Mutating a minibinder against a C39 peptidase domain

The target was a cysteine peptidase family C39 domain-containing protein from Eubacteriales.

Target sequence: MTIDYKGALSVKAGPLLLRRYILKISLILQEYPYECGVACLAMIGAFHGKSIKLEEYRKLFNCPTQRQSFDDICKAAAKISLETTGIKIKELKDSLIFPCIGQLEITEGSLHFVVIYSVGENIVIADPARGLRQIPNDIFNKIFTGNVLLFRVKT

Starting minibinder sequence: MYWVFPDLNTVAKWEGGILEIFQLSPDGDNRKLLARYKVPDDEDDAIDVLEKFFAERGIDVEIPRN

The predicted pose of the binder on its target:
């Protein structure tokens, strides 16, 4: 599997040259099952140059020992100058602001947060419980609830 | 620290002075170690090694530097 790139916008008629994009990711795993929201915010924060230490993010939540809602994450993000927008979508689009936090329903009623870094034929995610994964779009959509929290740096 | 190459199903992990390069399965659940290098605490050296790894396999990448 090879994709030509770089100065090769001399795109050949047959093969489409795509710009190779490379993601730089600080993977931060949850230490407890109830911390997926804390760990997700930690990975978002690290991406934006904030602390890489999970403990610093626990301090941003009132009750970090209970499962976090999107609202809890929004309030914590504001404390580190990250603005948030919650949306519900049917499928991920590459026009969204990445990284973002997506909600999965792994089993009925069992909600889980992951960080989404990019969308294409495959979706790059960091699961606070399982680590870094690259998953076919159609497989991801089977467990994606459509709920997404977008982040941007407050100016 | 990770560099992810989505179009190549490849992930590079650099931690503790060790650079490991993995091929991911198409479903993303498994990974196969392709190479392991001792790379001391300079990120630019890790990038150099990673770019050389791909170049030796006919793949031209340019990893952004700080």

All structures and outcomes here were predicted by computation, and none was measured.

The first candidate made Phe5Asn, Leu8Ala and Glu43Asp in the starting binder, the initial template, and was predicted to bind much more weakly. In the template, Phe5 lay against target Ile22, Leu8 rested on target Arg20, and Glu43 formed a salt bridge with target Lys24. The candidate could not be placed reliably on the target. Losing hydrophobic surface and shortening the acidic side chain may both have contributed.

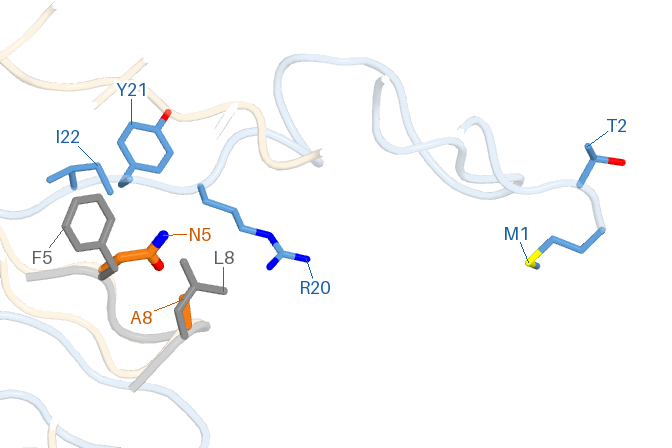
Phe5Asn and Leu8Ala near target Arg20, Tyr21 and Ile22, with old side chains gray, new ones orange and target residues blue. Each close-up shows one of several predicted models, with close polar atoms joined by dashes; some don't hold up in repeat predictions, and the text doesn't count them.

With Met1Tyr, Tyr2Phe and Asp27His, predicted affinity was far lower than the template's. Binder Met1 had contacted target Lys24, while Tyr2 had paired its backbone with target Ile25 and nestled among target Ile25, Leu27 and Leu132. Binder Asp27 had only skirted the interface. No dependable binding arrangement emerged, so the loss could not be traced to one mutation.

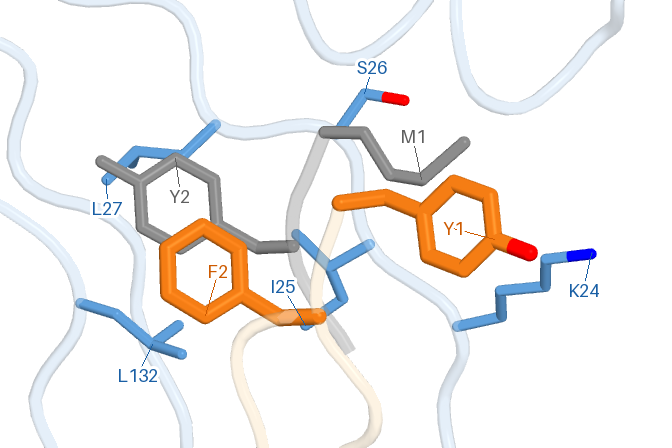
Tyr2Phe and Met1Tyr beside target Lys24, Ile25, Leu27 and Leu132.

Tyr2Phe, Leu8Asn and Leu24Met together were expected to hurt. Binder Phe2 kept the backbone hydrogen bond to target Ile25 but no longer packed against that residue. Asn8 met target Leu9 instead of Arg20, and Met24 stayed peripheral. The binder shifted, and its Pro6 and Asn9 lost their hydrogen bonds to target Gln134, which may explain the decline.

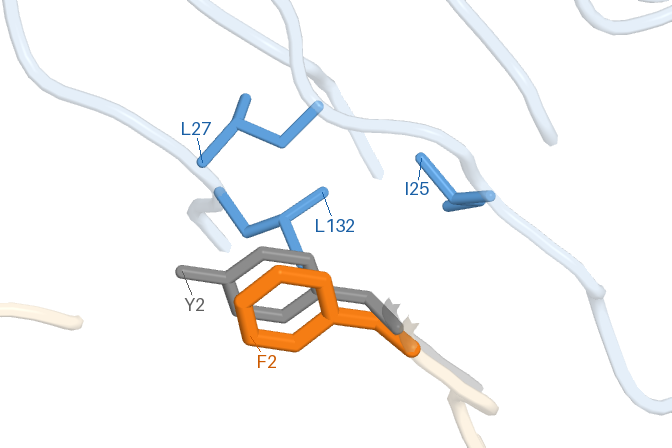
Tyr2Phe among target Ile25, Leu27 and Leu132.

Met1Leu, Leu8Val and Val11His left predicted affinity about the same. Binder Leu1 took over the contact with target Lys24, whereas the shorter Val8 found no lasting partner. His11 exchanged valine's nonpolar contact with target Leu132 for a hydrogen bond to target Gln134. As the binder moved, its Asn9 let go of Gln134 and its Asp29 lost a salt bridge to target Arg133. Gains and losses apparently balanced, and the template was kept.

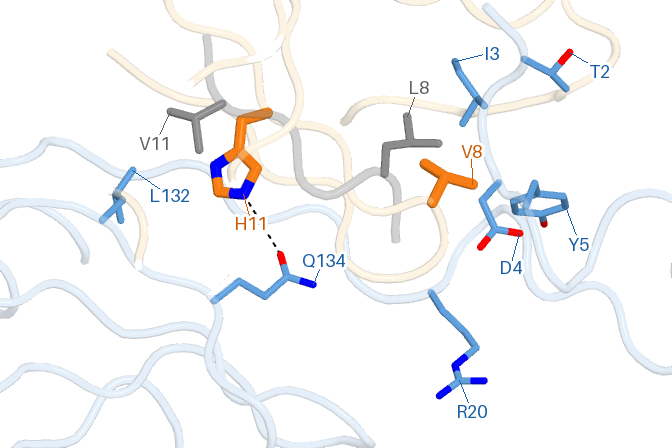
Leu8Val and Val11His with target Arg20, Leu132 and Gln134.

The candidate carrying Met1Trp, Tyr2Ile and Asp27Leu was less likely to bind, by the model. It put a bulky ring at the position that had met target Lys24 and removed the aromatic ring beside target Leu27 and Leu132. Either could have disturbed the binder's first strand, but the modelled complex was too uncertain to tell.

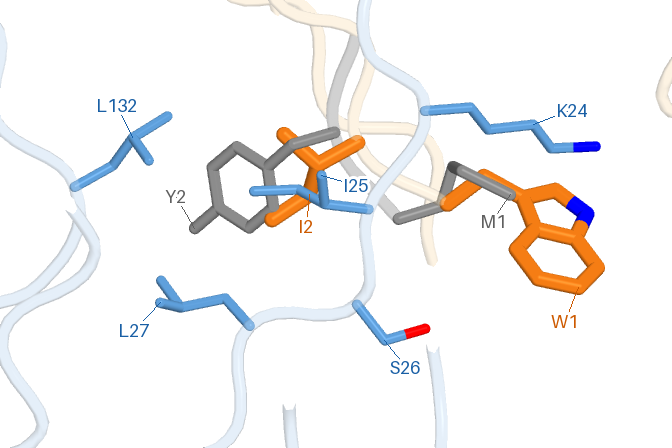
Tyr2Ile and Met1Trp near target Lys24, Ile25, Leu27 and Leu132.

Next came Pro6Leu, Leu24Val and Gly28Gln, and this candidate was predicted to bind much more tightly. Binder Pro6 had sat against target Tyr21 and Val124, its backbone hydrogen-bonded to target Gln134. Leu6 instead made a backbone-to-backbone hydrogen bond with target Tyr21 and settled against Tyr21 and Leu23. Proline has no backbone NH, so replacing it plausibly extended the strand pairing already made by binder Tyr2 and Val4 with target Ile25 and Leu23.

Binder Val24 and Gln28 remained marginal, and Arg31 gained a hydrogen bond to the backbone of target Leu132. The contacts of binder Val4, Leu8 and Asn9 with target Val124, Arg20 and Gln134, respectively, were lost. Leu6 seemed the likeliest source of the gain, though it was not tested alone. All three mutations passed into the new template.

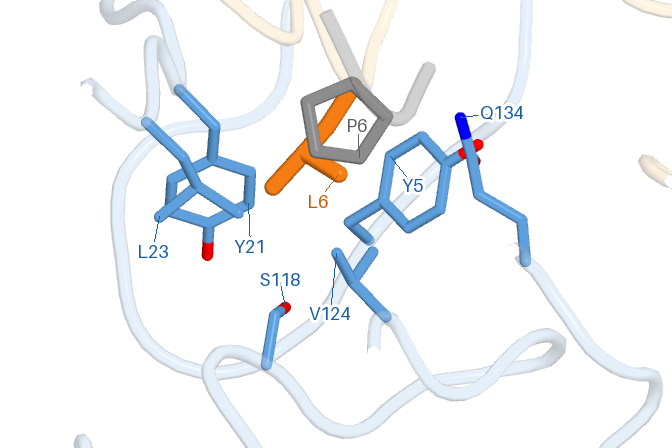
Pro6Leu with target Tyr21, Leu23, Val124 and Gln134.

On that template, Tyr2Pro, Leu6Phe and Glu62Ala were expected to hurt badly. Binder Tyr2 and Leu6 had both paired with the target's backbone, while Glu62 had only grazed target Ile22. The new contacts could not be established. Proline would be a poor fit for strand pairing at position 2, and phenylalanine may have crowded target Tyr21 and Leu23.

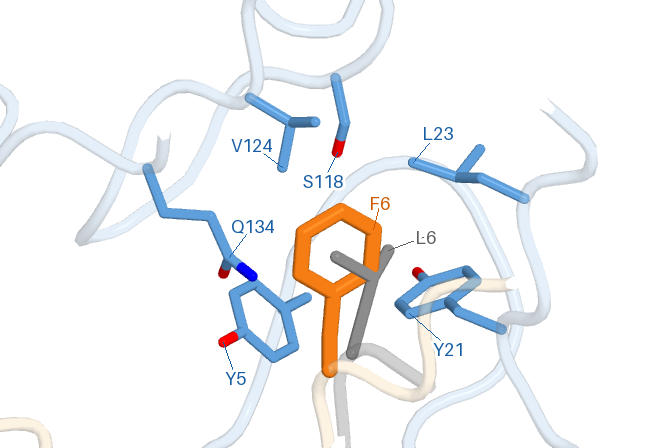
Leu6Phe, overlaid on the template's pose, near target Tyr21, Leu23 and Val124.

Predicted affinity also fell steeply with Leu6Phe, Asn9Pro and Val24Leu. Binder Asn9 had touched target Met1 and Ile3, and proline there may have distorted the binder's second strand. Position 24 merely regained its original leucine. Again there was no trustworthy placement. Both candidates with Phe6 had fared poorly, which cast suspicion on the ring, but each also introduced a proline into a strand.

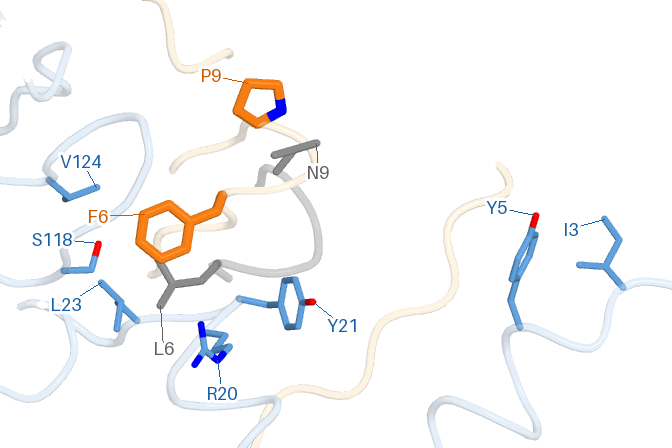
Leu6Phe and Asn9Pro with target Ile3, Tyr21 and Leu23.

Leu6Ile, Pro26His and Asp29Ser gave what was expected to be a weaker binder. Ile6 preserved the backbone bond to target Tyr21 and the contact with target Leu23, but stopped packing against Tyr21, perhaps because isoleucine branches closer to the backbone. His26 stayed at the fringe near target Asn122, and Ser29 gave up a faint contact with target Arg133. Binder Arg31 also lost its hydrogen bond to target Leu132.

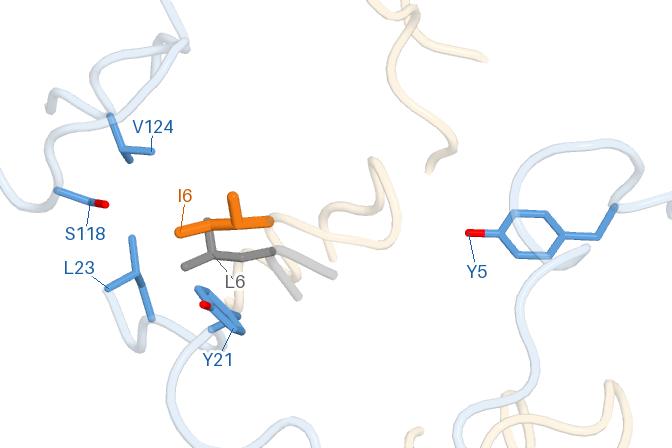
Leu6Ile beside target Tyr21, Leu23 and Val124.

By the model, Tyr2Arg, Gln28Glu and Glu43His made binding far less likely. Arginine brought a charge to the position that had faced the nonpolar target Leu27 and Leu132, and histidine removed the acid that had paired with target Lys24. Binder Gln28 had made little contact. The changes at positions 2 and 43 were thus plausible causes, although no reliable complex was available to confirm it.

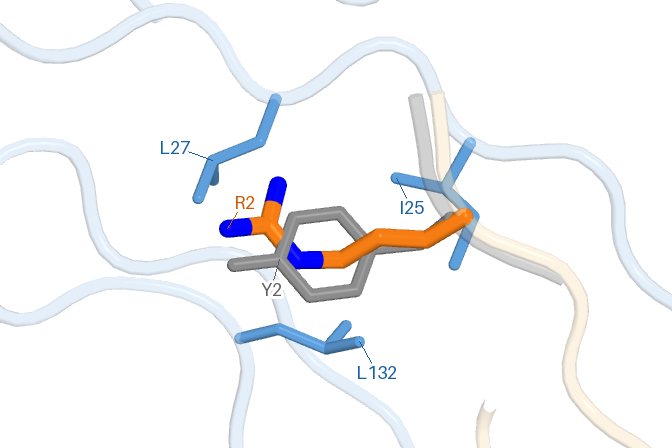
Tyr2Arg, overlaid on the template's pose, with target Ile25, Leu27 and Leu132.

For Asp7Leu, Arg31Trp and Leu34Glu, predicted affinity was higher. Binder Asp7 had hardly engaged the target, but Leu7 fitted among target Leu9, Leu17, Leu18 and Tyr21, a hydrophobic patch presumably better suited to leucine than to a carboxylate. Trp31 lay against target Leu132 in place of arginine's hydrogen bond. Glu34 formed a salt bridge with target Lys6, where leucine had lacked a steady partner.

The binder also repositioned, bringing its Leu8 onto target Leu18, its Asp60 onto target Pro15, and its Glu62 into a salt bridge with target Arg19. Each mutation made a new interaction, so none could take sole credit. This candidate became the template.

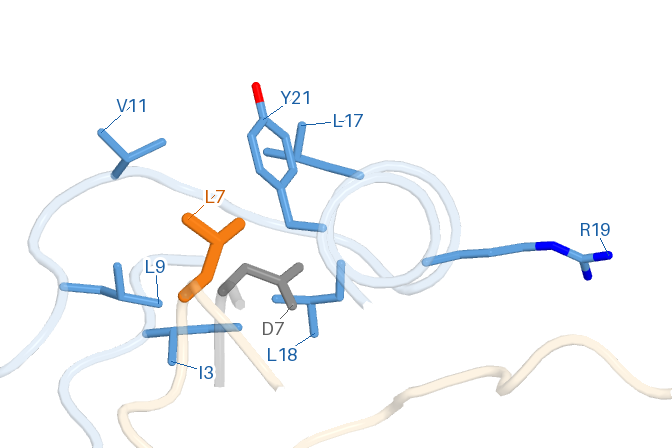
Asp7Leu with target Leu9, Leu17, Leu18 and Tyr21.

Adding Thr10Ile, Lys32Arg and Asn66Asp lowered predicted affinity. Binder Ile10 made closer contact with target Tyr5, Asp66 turned a hydrogen bond with target Lys24 into a salt bridge, and Arg32, like the lysine before it, had no stable partner. These contacts did not explain the decline. One possible cost lay elsewhere: binder Asp29 lost the salt bridge to target Arg133 that it made in this template.

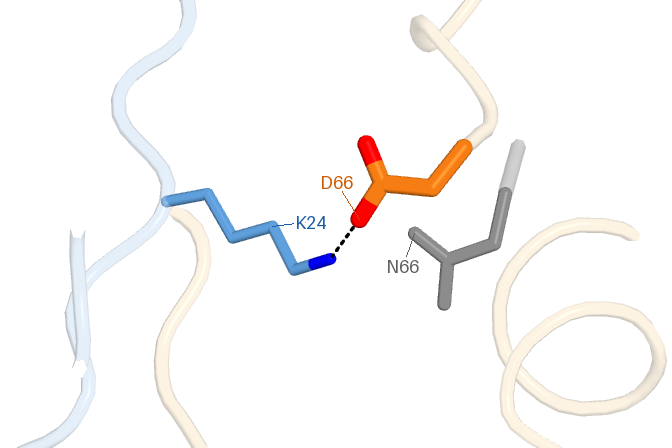
Asn66Asp next to target Lys24.

The candidate with Tyr2Ser, Leu7Ile and Val11Trp was predicted to bind far more weakly. Ser2 hydrogen-bonded to the backbone of target Ile25, but the backbone pairing there and the packing with target Leu27 and Leu132 were gone. Ile7 largely withdrew from the hydrophobic patch, while Trp11 spread over target Leu132, Arg133 and Gln134. In the shifted complex, binder Leu6 traded its packing with target Tyr21 and Leu23 for Val124, and Leu8 left target Leu18. The new contacts, including some by binder Val4 and Phe5, apparently could not compensate.

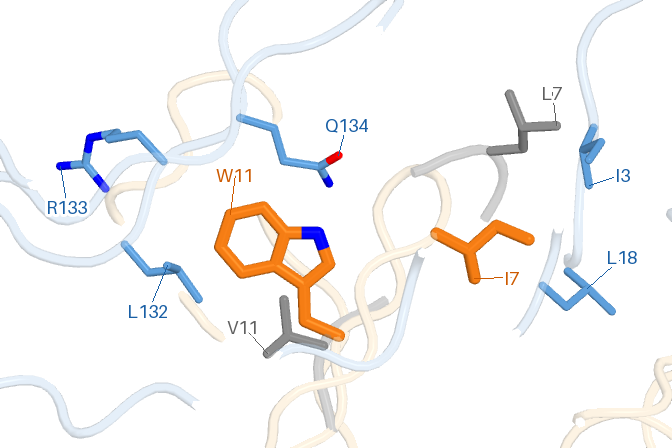
Leu7Ile and Val11Trp, with the old binder overlaid on the new pose, near target Leu18, Leu132, Arg133 and Gln134.

Phe5Tyr, Asp60Pro and Glu62Ser were expected to produce a much weaker binder. The first added a hydroxyl to the ring beside target Ile22, the second constrained the loop that met target Pro15, and the third removed the charge paired with target Arg19. Any of these might have mattered, but the model left the binder's position unresolved.

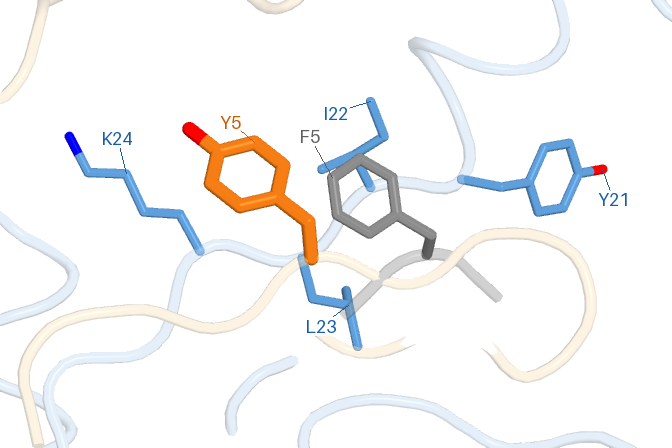
Phe5Tyr, overlaid on the template's pose, along target Tyr21, Ile22, Leu23 and Lys24.

With Asp29Asn, Trp31Tyr and Glu43Ser, the model rated binding much less likely. The binder lost the acids that had paired with target Arg133 and Lys24, along with some of the aromatic surface that had covered target Leu132. Poorer charge complementarity was a reasonable inference, though the predicted arrangement was too doubtful to inspect.

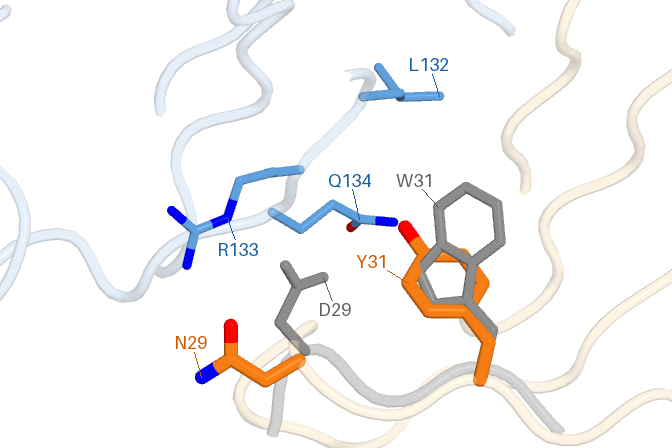
Asp29Asn and Trp31Tyr, overlaid on the template's pose, by target Leu132, Arg133 and Gln134.

Val24Ile, Gly58Val and Ile59Val brought predicted affinity sharply down. Binder Ile24 drew closer to target Gln134 and Val58 reached target Val11, but the shorter Val59 lacked isoleucine's contact with target Tyr5. The binder moved, detaching its Asp60, Val61 and Glu62 from target Pro15, Leu18 and Arg19. Replacing the flexible glycine or trimming its neighbor may have reshaped this loop.

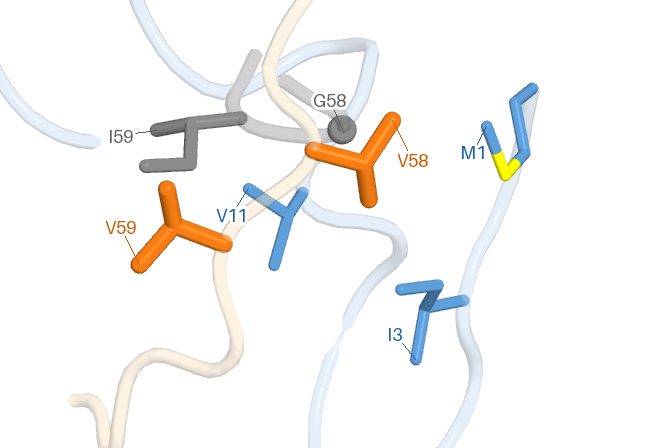
Ile59Val and Gly58Val, with the old binder overlaid on the new pose, near target Met1, Ile3 and Val11.

The best design overall was the last template, carrying Pro6Leu, Asp7Leu, Leu24Val, Gly28Gln, Arg31Trp and Leu34Glu. It was predicted to bind much more tightly than the starting binder, and its interface was modelled with confidence.

Final sequence: MYWVFLLLNTVAKWEGGILEIFQVSPDQDNWKLEARYKVPDDEDDAIDVLEKFFAERGIDVEIPRN

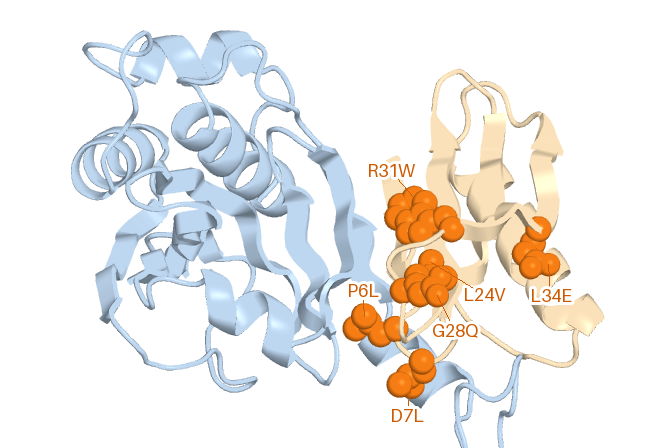
The whole final complex, with the target pale blue, the binder pale orange and side chains that differ from the start as orange spheres.

The predictions favored a binder that paired its backbone at positions 2, 4 and 6 with target Ile25, Leu23 and Tyr21. Aromatic and aliphatic side chains lined that stretch: binder Tyr2 against target Leu27 and Leu132, Trp3 and Phe5 against target Ile22, and Leu6 against target Tyr21 and Leu23. Binder Leu7 suited the hydrophobic patch around target Leu17 and Leu18, and Trp31 covered target Leu132. Around this core, the favored design had acids at binder positions 29, 34, 43 and 62, facing target Arg133, Lys6, Lys24 and Arg19, respectively.

Because mutations came in groups, the warnings about individual positions remained tentative. The predictions disfavored candidates that replaced binder Tyr2 or Phe5, put proline into a strand, exchanged Leu6 or Leu7 for isoleucine, enlarged Leu6 to phenylalanine, removed the salt-bridging acids, or altered the binder's loop at positions 58 to 62. New contacts at the edges were not expected to help when they came at the cost of these interactions.